# Side-chain swaps in a minibinder against a rubrerythrin-domain protein

The target was a rubrerythrin diiron-binding domain-containing protein from Bacteria division WOR-3.

Target sequence: MKQSEAIKGLETALQAELNGIEFYRLAAEKTTDPKGKKVFEMLATDEYKHFETLQKQYASLTKKNEWEIIDVGEASALEGESPIYSLELKERVKGKHFEMTALSIGTLLESNSIDFYRRMKEESDDPAAVKLYSQLQKWEEGHLEALTKQLNLIKEEYWAEQRFSPLF

Starting binder sequence: MDRRDESFSAFPNFNYIEAKQLLDILKQVPDGGISEEAIERLERRLERAKNGMTPEEFRQFLRQLLELLE

The two are predicted to dock like this:
Amino acid sequence: MKQSEAIKGLETALQAELNGIEFYRLAAEKTTDPKGKKVFEMLATDEYKHFETLQKQYASLTKKNEWEIIDVGEASALEGESPIYSLELKERVKGKHFEMTALSIGTLLESNSIDFYRRMKEESDDPAAVKLYSQLQKWEEGHLEALTKQLNLIKEEYWAEQRFSPLF
Amino acid sequence: MDRRDESFSAFPNFNYIEAKQLLDILKQVPDGGISEEAIERLERRLERAKNGMTPEEFRQFLRQLLELLE
């Protein structure tokens, strides 16, 4: 991969993370369920960690013409502290349209990021670049799995109310 | 890269493609009070940005989309 393509790849990565940060922060603001709000806030925090790591790599590549080996950091404790399958979330009928749509948007953004990081990993020659994109891909796969489980739980509740229309 | 917006989009179409996908999701929500006029406004934003959507245009698009869900 040429350096100009590598730089454009990092710029695209930075934009994808900013889109995620903006989305999750807005979703957290608008979500009425406290546990759902916390999930979106934790996802925004993770995306910000990705953004900071990518900024460091971008600076290294553009200013020093070299990739650095950089750890992505620690994921937020989505699975360890707050179950995504909150019973309170299941019982909050009023907000189900917003939450289902917001979770669907989240899965889309994560799927796009996974595809992007996989391609950048496959196209990169530098081992530090491959490591970076592989770690980000795996982290976003964890996000997608968590969001998909939450979305499926809410969809089951919504279908039980007999007003469900597929979001797919 | 030394530009002030270097931490934002380098692929103008990336934001446009995501915004289009988001609008498709919005159109699939049960009719919950989202007017055709509101959808048309978002479509016009997409059309104006089809050759490149800036980070600010994407943020405004996203805010408007989420407001329709309230």
């Amino acid at each position: 991969m040429k350096q100009s393509e590598a730089i454009k790849g990092l710029e695209t990565a930075l934009q994808a993370e900013l889109n995620g940060i903006e989305f999750y922060r807005l979703a957290a603001e608008k979500t009425t369920d406290p546990k759902g709000k916390k999930v979106f806030e934790m996802l925004a925090t993770d995306e910000y960690k990705h953004f900071e790591t990518l900024q460091k790599q971008y600076a290294s590549l553009t200013k020093k013409n070299e990739w650095e080996i950089i750890d992505v950091g620690e994921a937020s404790a989505l699975e360890g502290e707050s179950p995504i399958y909150s019973l309170e979330l299941k019982e909050r009928v009023k907000g189900k349209h917003f939450e289902m749509t917001a979770l669907s948007i989240g899965t889309l953004l994560e799927s796009n990021s996974i595809d992007f990081y996989r391609r950048m990993k496959e196209e990169s020659d530098d081992p530090a670049a491959v490591k970076l994109y592989s770690q980000l891909q795996k982290w976003e796969e964890g996000h997608l799995e968590a969001l998909t489980k939450q979305l499926n739980l809410i969809k089951e509740e919504y279908w039980a109310e007999q007003r469900f229309s597929p979001l797919f | 890269m030394d530009r002030r917006d270097e931490s934002f989009s380098a692929f103008p179409n990336f934001n446009y493609i995501e915004a289009k996908q988001l609008l498709d999701i919005l159109k699939q929500v049960p009719d919950g009070g989202i007017s055709e006029e509101a959808i048309e406004r978002l479509e016009r934003r997409l059309e104006r940005a089809k050759n490149g959507m800036t980070p600010e245009e994407f943020r405004q698009f996203l805010r408007q989309l989420l407001e329709l869900l309230e």

Every structure and binding outcome here was predicted by computation, and none was measured.

## 1. Leu66Asp

Binder Leu66, on helix 3, lay against target Phe23, Leu26 and Lys30. When aspartate replaced it, predicted affinity fell, and the starting design remained the current lead. Asp66 formed a salt bridge with Lys30 but lost Phe23, suggesting that the ion pair could not repay the cost of placing charge in a hydrophobic patch.

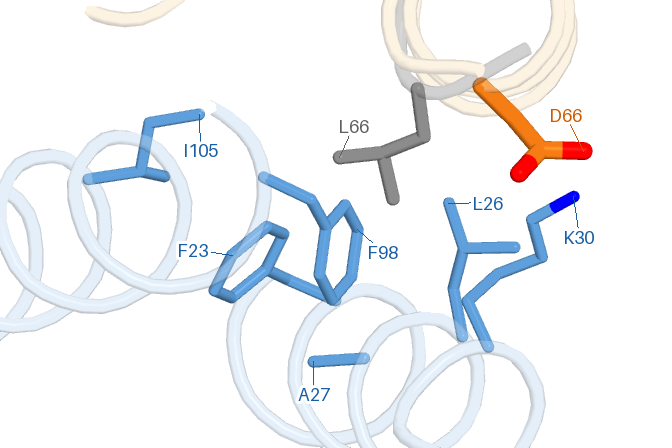
Leu66Asp near target Phe23, Leu26 and Lys30, with the old side chain gray, the new one orange and target residues blue. These views use one predicted model apiece and draw its polar contacts as dashes; the text counts only contacts that most of the models share.

## 2. Glu18Asp and Glu67Arg

Binder Glu18, on helix 1, hydrogen-bonded to target Asn19 and Asn112, while Glu67 on helix 3 grazed target Lys30. With both swaps, the design was predicted to fall far short of the current lead. Asp18 kept Asn112 and met target Leu109 but lost Asn19; Arg67 made no lasting contact. Aspartate's shorter reach may have mattered, although neither swap was isolated.

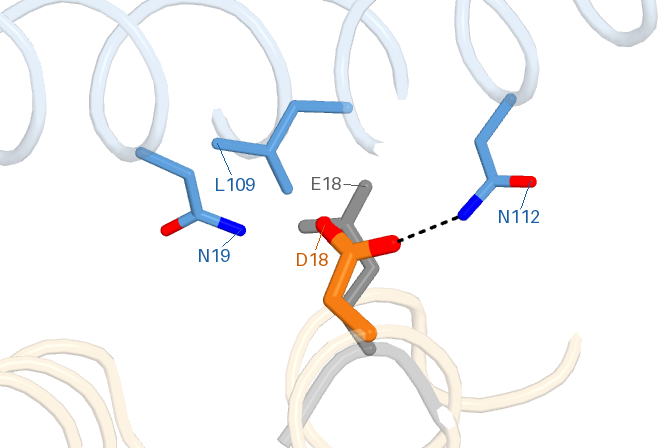
Glu18Asp beside target Asn19, Leu109 and Asn112.

## 3. Gln21Thr

Binder Gln21, on helix 1, rested on target Leu108 and hydrogen-bonded to Asn112. With threonine there, computed affinity dropped sharply. Thr21 retained Leu108, but both it and binder Glu18 lacked a bond to Asn112 in the shifted pose. Threonine, though polar, was probably too short to replace the amide.

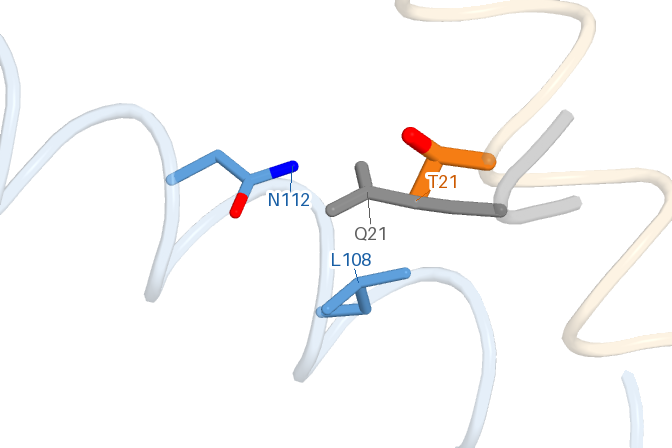
Gln21Thr beside target Leu108 and Asn112.

## 4. Ala10His and Phe14Met

On binder helix 1, Ala10 skimmed target Lys8, and Phe14 covered target Thr12 and Ala16. The predicted verdict on swapping both was a loss. His10 only brushed target Glu5, while Met14 turned to target Asn112. Losing the ring's packing was a plausible cause, inseparable here from the histidine's effect.

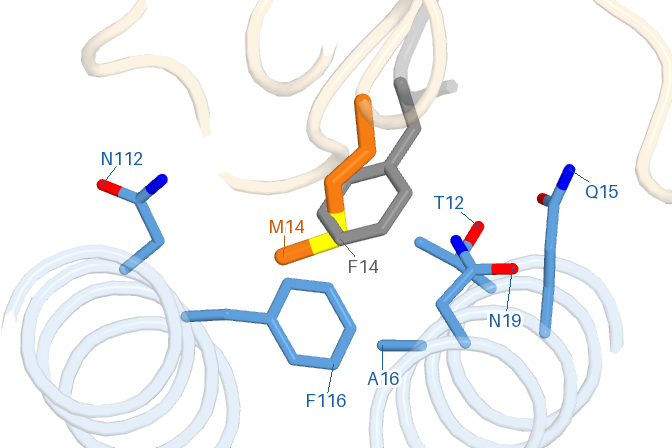
Phe14Met among target Thr12, Ala16 and Asn112.

## 5. Glu18Asp, Phe58Leu and Glu70Tyr

Binder Glu18 bonded to target Asn19 and Asn112, Phe58 on helix 3 leaned on that same Asn19, and terminal Glu70 paired with target Lys30. When all three were swapped, predicted affinity fell steeply. No reliable bound arrangement emerged, so contacts could not explain the result.

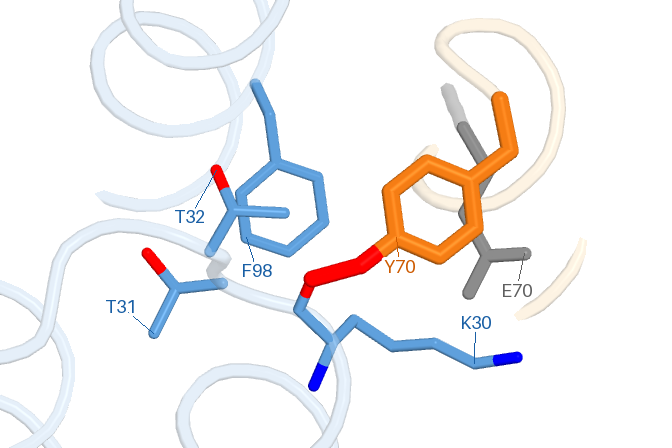
Glu70Tyr with target Lys30, Thr31, Thr32 and Phe98.

## 6. Pro30Ala

Pro30, in a binder loop, lightly touched target His97. With alanine in place, the design roughly matched the current lead in predicted binding and was not kept. Ala30 had no stable target contact, suggesting a peripheral position.

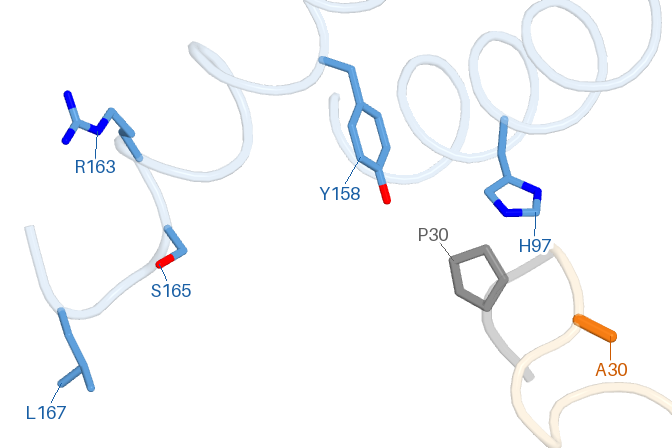
Pro30Ala with target His97 and Tyr158.

## 7. Leu22Ile

Binder Leu22, on helix 1, sat against target Ile105. With isoleucine, modelled affinity rose, and this design became the current lead. Ile22 kept the same partner, but the pose moved: binder Leu65 reached Ile105 and binder Asp31 made a backbone hydrogen bond to target His97, while some packing elsewhere lapsed. Branching nearer the backbone may have reseated the helices.

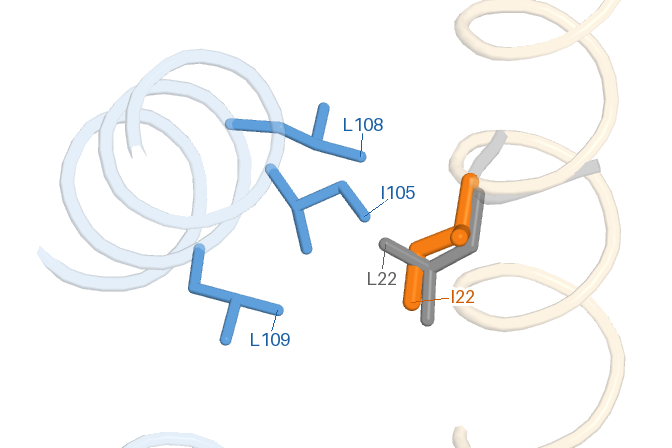
Leu22Ile beside target Ile105, Leu108 and Leu109.

## 8. Ile25Val, Gly33Tyr and Glu70Gln

Binder Ile25, on helix 1, contacted target Ser104 and Leu108; in the loops, Gly33 had no steady partner and Glu70 now grazed target Lys94. The computed verdict was a gain, and all three swaps were carried forward. Val25 met target Ser104 and Ile105, Tyr33 lay against target His97, and Gln70 made hydrogen bonds involving backbone atoms with target Lys30 and Lys94. A broader interface probably helped, but no single swap could be credited.

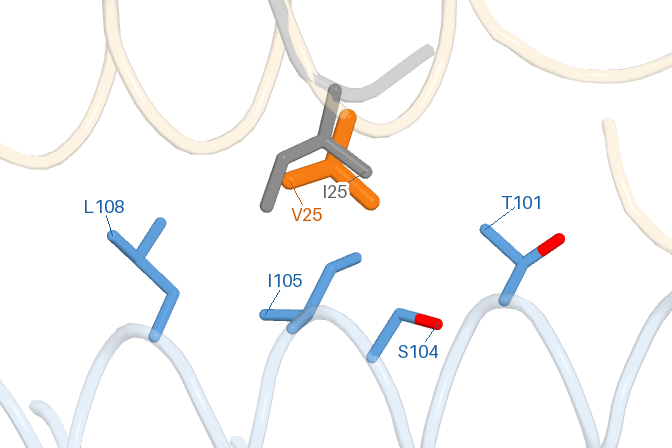
Ile25Val among target Thr101, Ser104, Ile105 and Leu108.

## 9. Phe11Ala and Pro55Tyr

Binder Phe11, on helix 1, touched target Lys8, Glu11 and Thr12, and Pro55, on helix 3, touched target Gln15. When both swaps were introduced, predicted affinity rose, giving a new current lead. Ala11 gave up its contacts, whereas Tyr55 lay across target Leu18 and Glu22 and hydrogen-bonded to the Leu18 backbone. These interactions may have outweighed the lost ring, though the swaps were not separated.

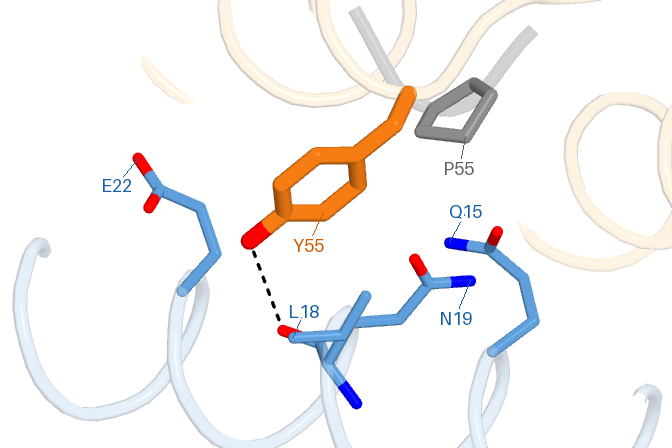
Pro55Tyr beside target Gln15, Leu18 and Glu22.

## 10. Phe14Arg

Binder Phe14 now covered target Thr12, Gln15 and Ala16. With arginine in place, the design was predicted to underperform the current lead. Arg14 retained only Ala16; a flexible, charged chain probably covered this surface less well than a flat ring.

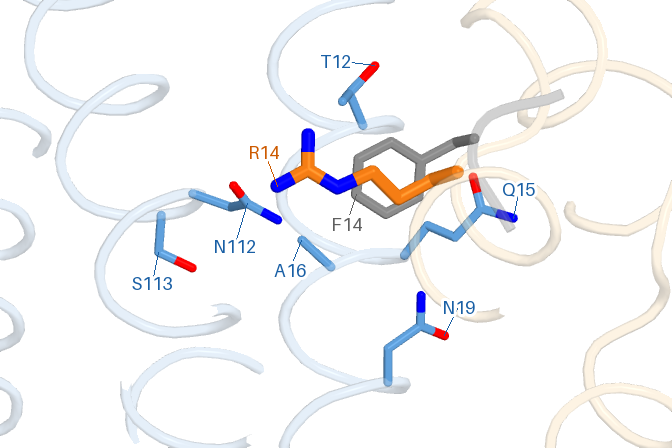
Phe14Arg near target Thr12, Gln15 and Ala16.

## 11. Phe14Arg and Ala49Leu

The same Phe14 swap was paired with one at binder Ala49, a helix 2 residue without steady target contact. With both, expected affinity fell. Leu49 found no partner and Arg14 again held only target Ala16, pointing to the missing ring.

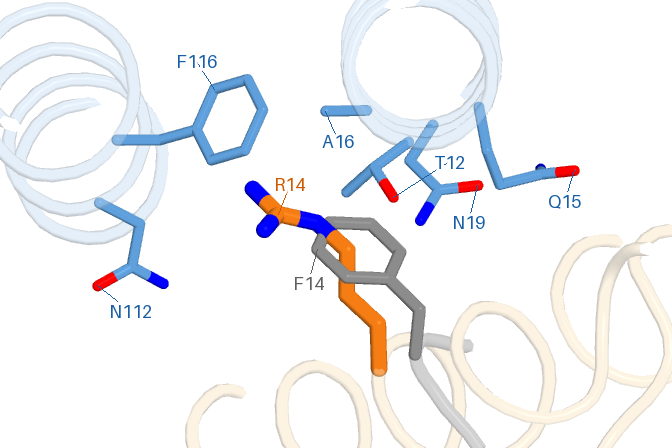
Phe14Arg with target Thr12, Ala16 and Phe116.

## 12. Arg3Glu, Ala11Leu and Phe14Arg

Here the Phe14 swap accompanied others at binder Arg3, in a loop, and Ala11, neither of which engaged the target. The predicted verdict was a loss. Glu3 and Leu11 stayed unengaged, Arg14 held only target Gln15, and binder Tyr55 lost its hydrogen bond. Arginine was again the likeliest cause.

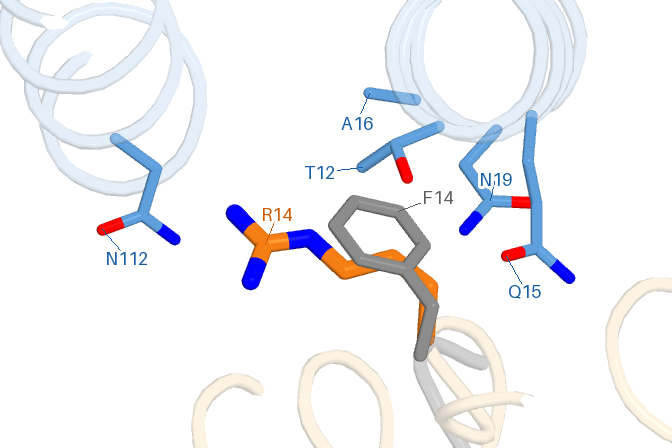
Phe14Arg among target Thr12, Gln15, Ala16 and Asn19.

## 13. Ser7Arg, Ile34Val and Tyr55Asn

Binder loop residues Ser7 and Ile34 lacked steady partners, while Tyr55 engaged target Leu18 and Glu22. When all three were swapped, predicted affinity held, and the current lead stood. Arg7 grazed target Tyr58, Val34 remained uninvolved, and Asn55 hydrogen-bonded to target Gln15. New contacts here and elsewhere perhaps offset the tyrosine's loss.

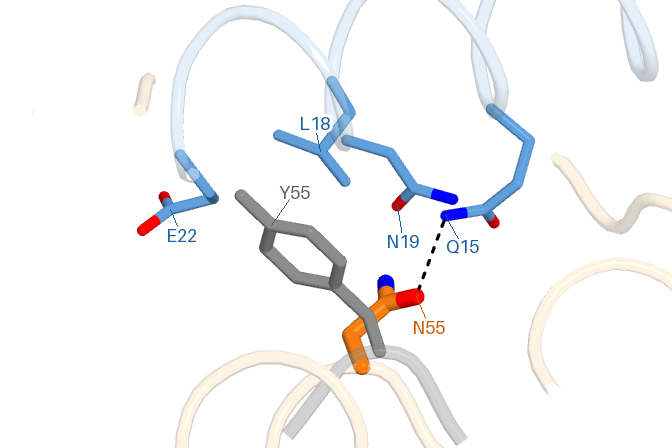
Tyr55Asn beside target Gln15, Leu18 and Glu22.

## 14. Tyr55Phe and Leu62Lys

On binder helix 3, Tyr55 bonded to the target's Leu18 backbone, and Leu62 nestled against target Glu22, Phe23 and Leu26. With both swaps, the design trailed the current lead by a wide predicted margin. Phe55 touched target Gln15, Leu18 and Asn19 without the bond, and Lys62 traded its packing for a hydrogen bond to the Asn19 backbone. Charge in a hydrophobic site was the likelier problem, though it was not tested alone.

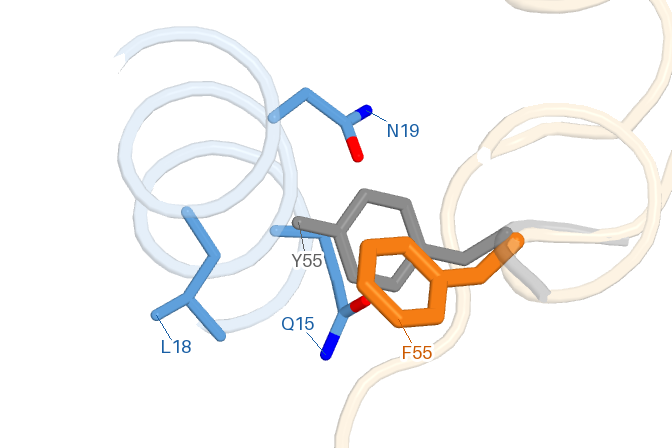
Tyr55Phe near target Gln15, Leu18 and Asn19, with the old binder laid onto the new pose.

## 15. Leu66Ile and Gln70Asn

Binder Leu66 contacted target Phe23, Leu26, Lys30 and Phe98, and Gln70 bonded to the Lys30 backbone. With these swaps, computed affinity stayed about where it was, and neither was kept. Ile66 retained all but Phe23, while Asn70 only skimmed Lys30 and Phe98. Preserved hydrophobicity and a new salt bridge from binder Arg63 to target Glu22 may have cushioned the losses.

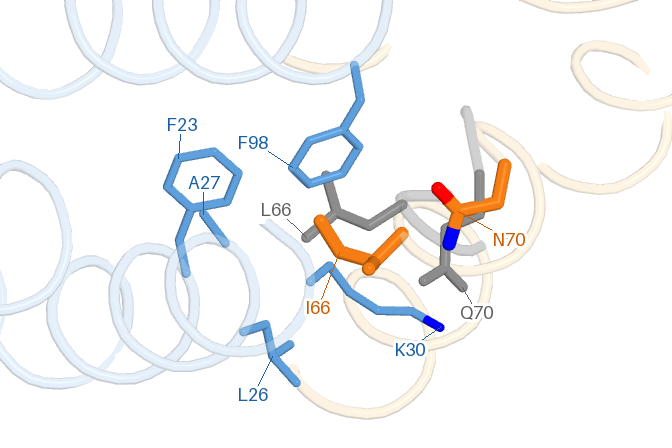
Leu66Ile and Gln70Asn among target Phe23, Leu26, Lys30 and Phe98.

## 16. Tyr55His

Binder Tyr55, lying on target Leu18 and Glu22, was next swapped alone. The predicted verdict was neutral, and tyrosine stayed. His55 kept both packing partners without the hydrogen bond to Leu18, implying that this bond contributed little.

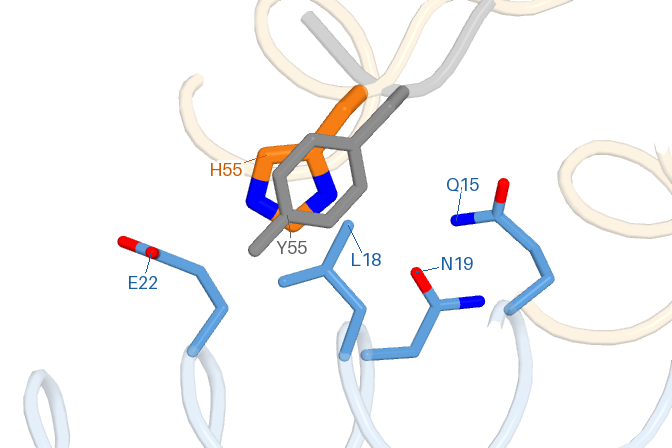
Tyr55His beside target Leu18 and Glu22.

## 17. Val25Ala and Leu65Ile

Binder Val25 rested on target Ser104 and Ile105, and Leu65, on helix 3, just reached Ile105. When both were swapped, predicted affinity fell. Ile65 kept its faint contact, but Ala25 merely brushed target Leu108, suggesting that alanine was too small, although the pair was not separated.

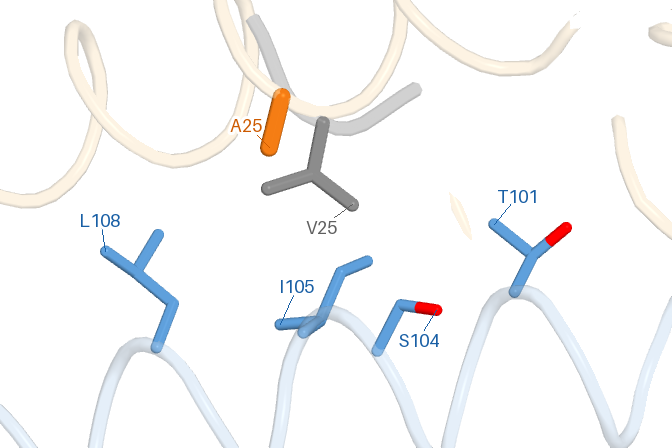
Val25Ala among target Ser104, Ile105 and Leu108.

## The final design and what the predictions favored

Design 9 was the best overall, with far better predicted binding than the start. It carried Phe11Ala, Leu22Ile, Ile25Val, Gly33Tyr, Pro55Tyr and Glu70Gln.

Final binder sequence: MDRRDESFSAAPNFNYIEAKQILDVLKQVPDGYISEEAIERLERRLERAKNGMTYEEFRQFLRQLLELLQ

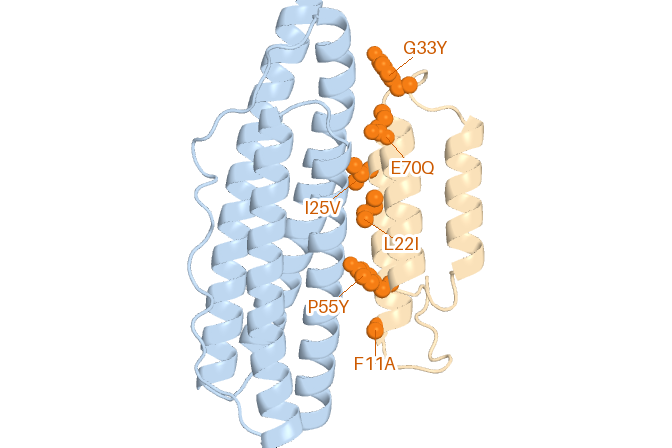
The final complex, with the target pale blue, the binder pale orange and side chains that differ from the start as orange spheres.

On binder helix 1, the predictions favored phenylalanine at 14 over target Thr12, Gln15 and Ala16, and long polar side chains at 18 and 21 reaching target Asn19 and Asn112. Branched hydrophobic residues at 22 and 25 suited target Ile105. On helix 3, they favored leucine at 62 and leucine or isoleucine at 66, against the target patch around Phe23 and Leu26. The best design also extended its edges through Tyr33, Tyr55 and Gln70, with histidine serving about as well at 55.

The predictions disfavored arginine at 14, threonine at 21 and aspartate at 66. Combined swaps also warned, less directly, against methionine at 14, shorter side chains at 18 or below valine's size at 25, and lysine at 62.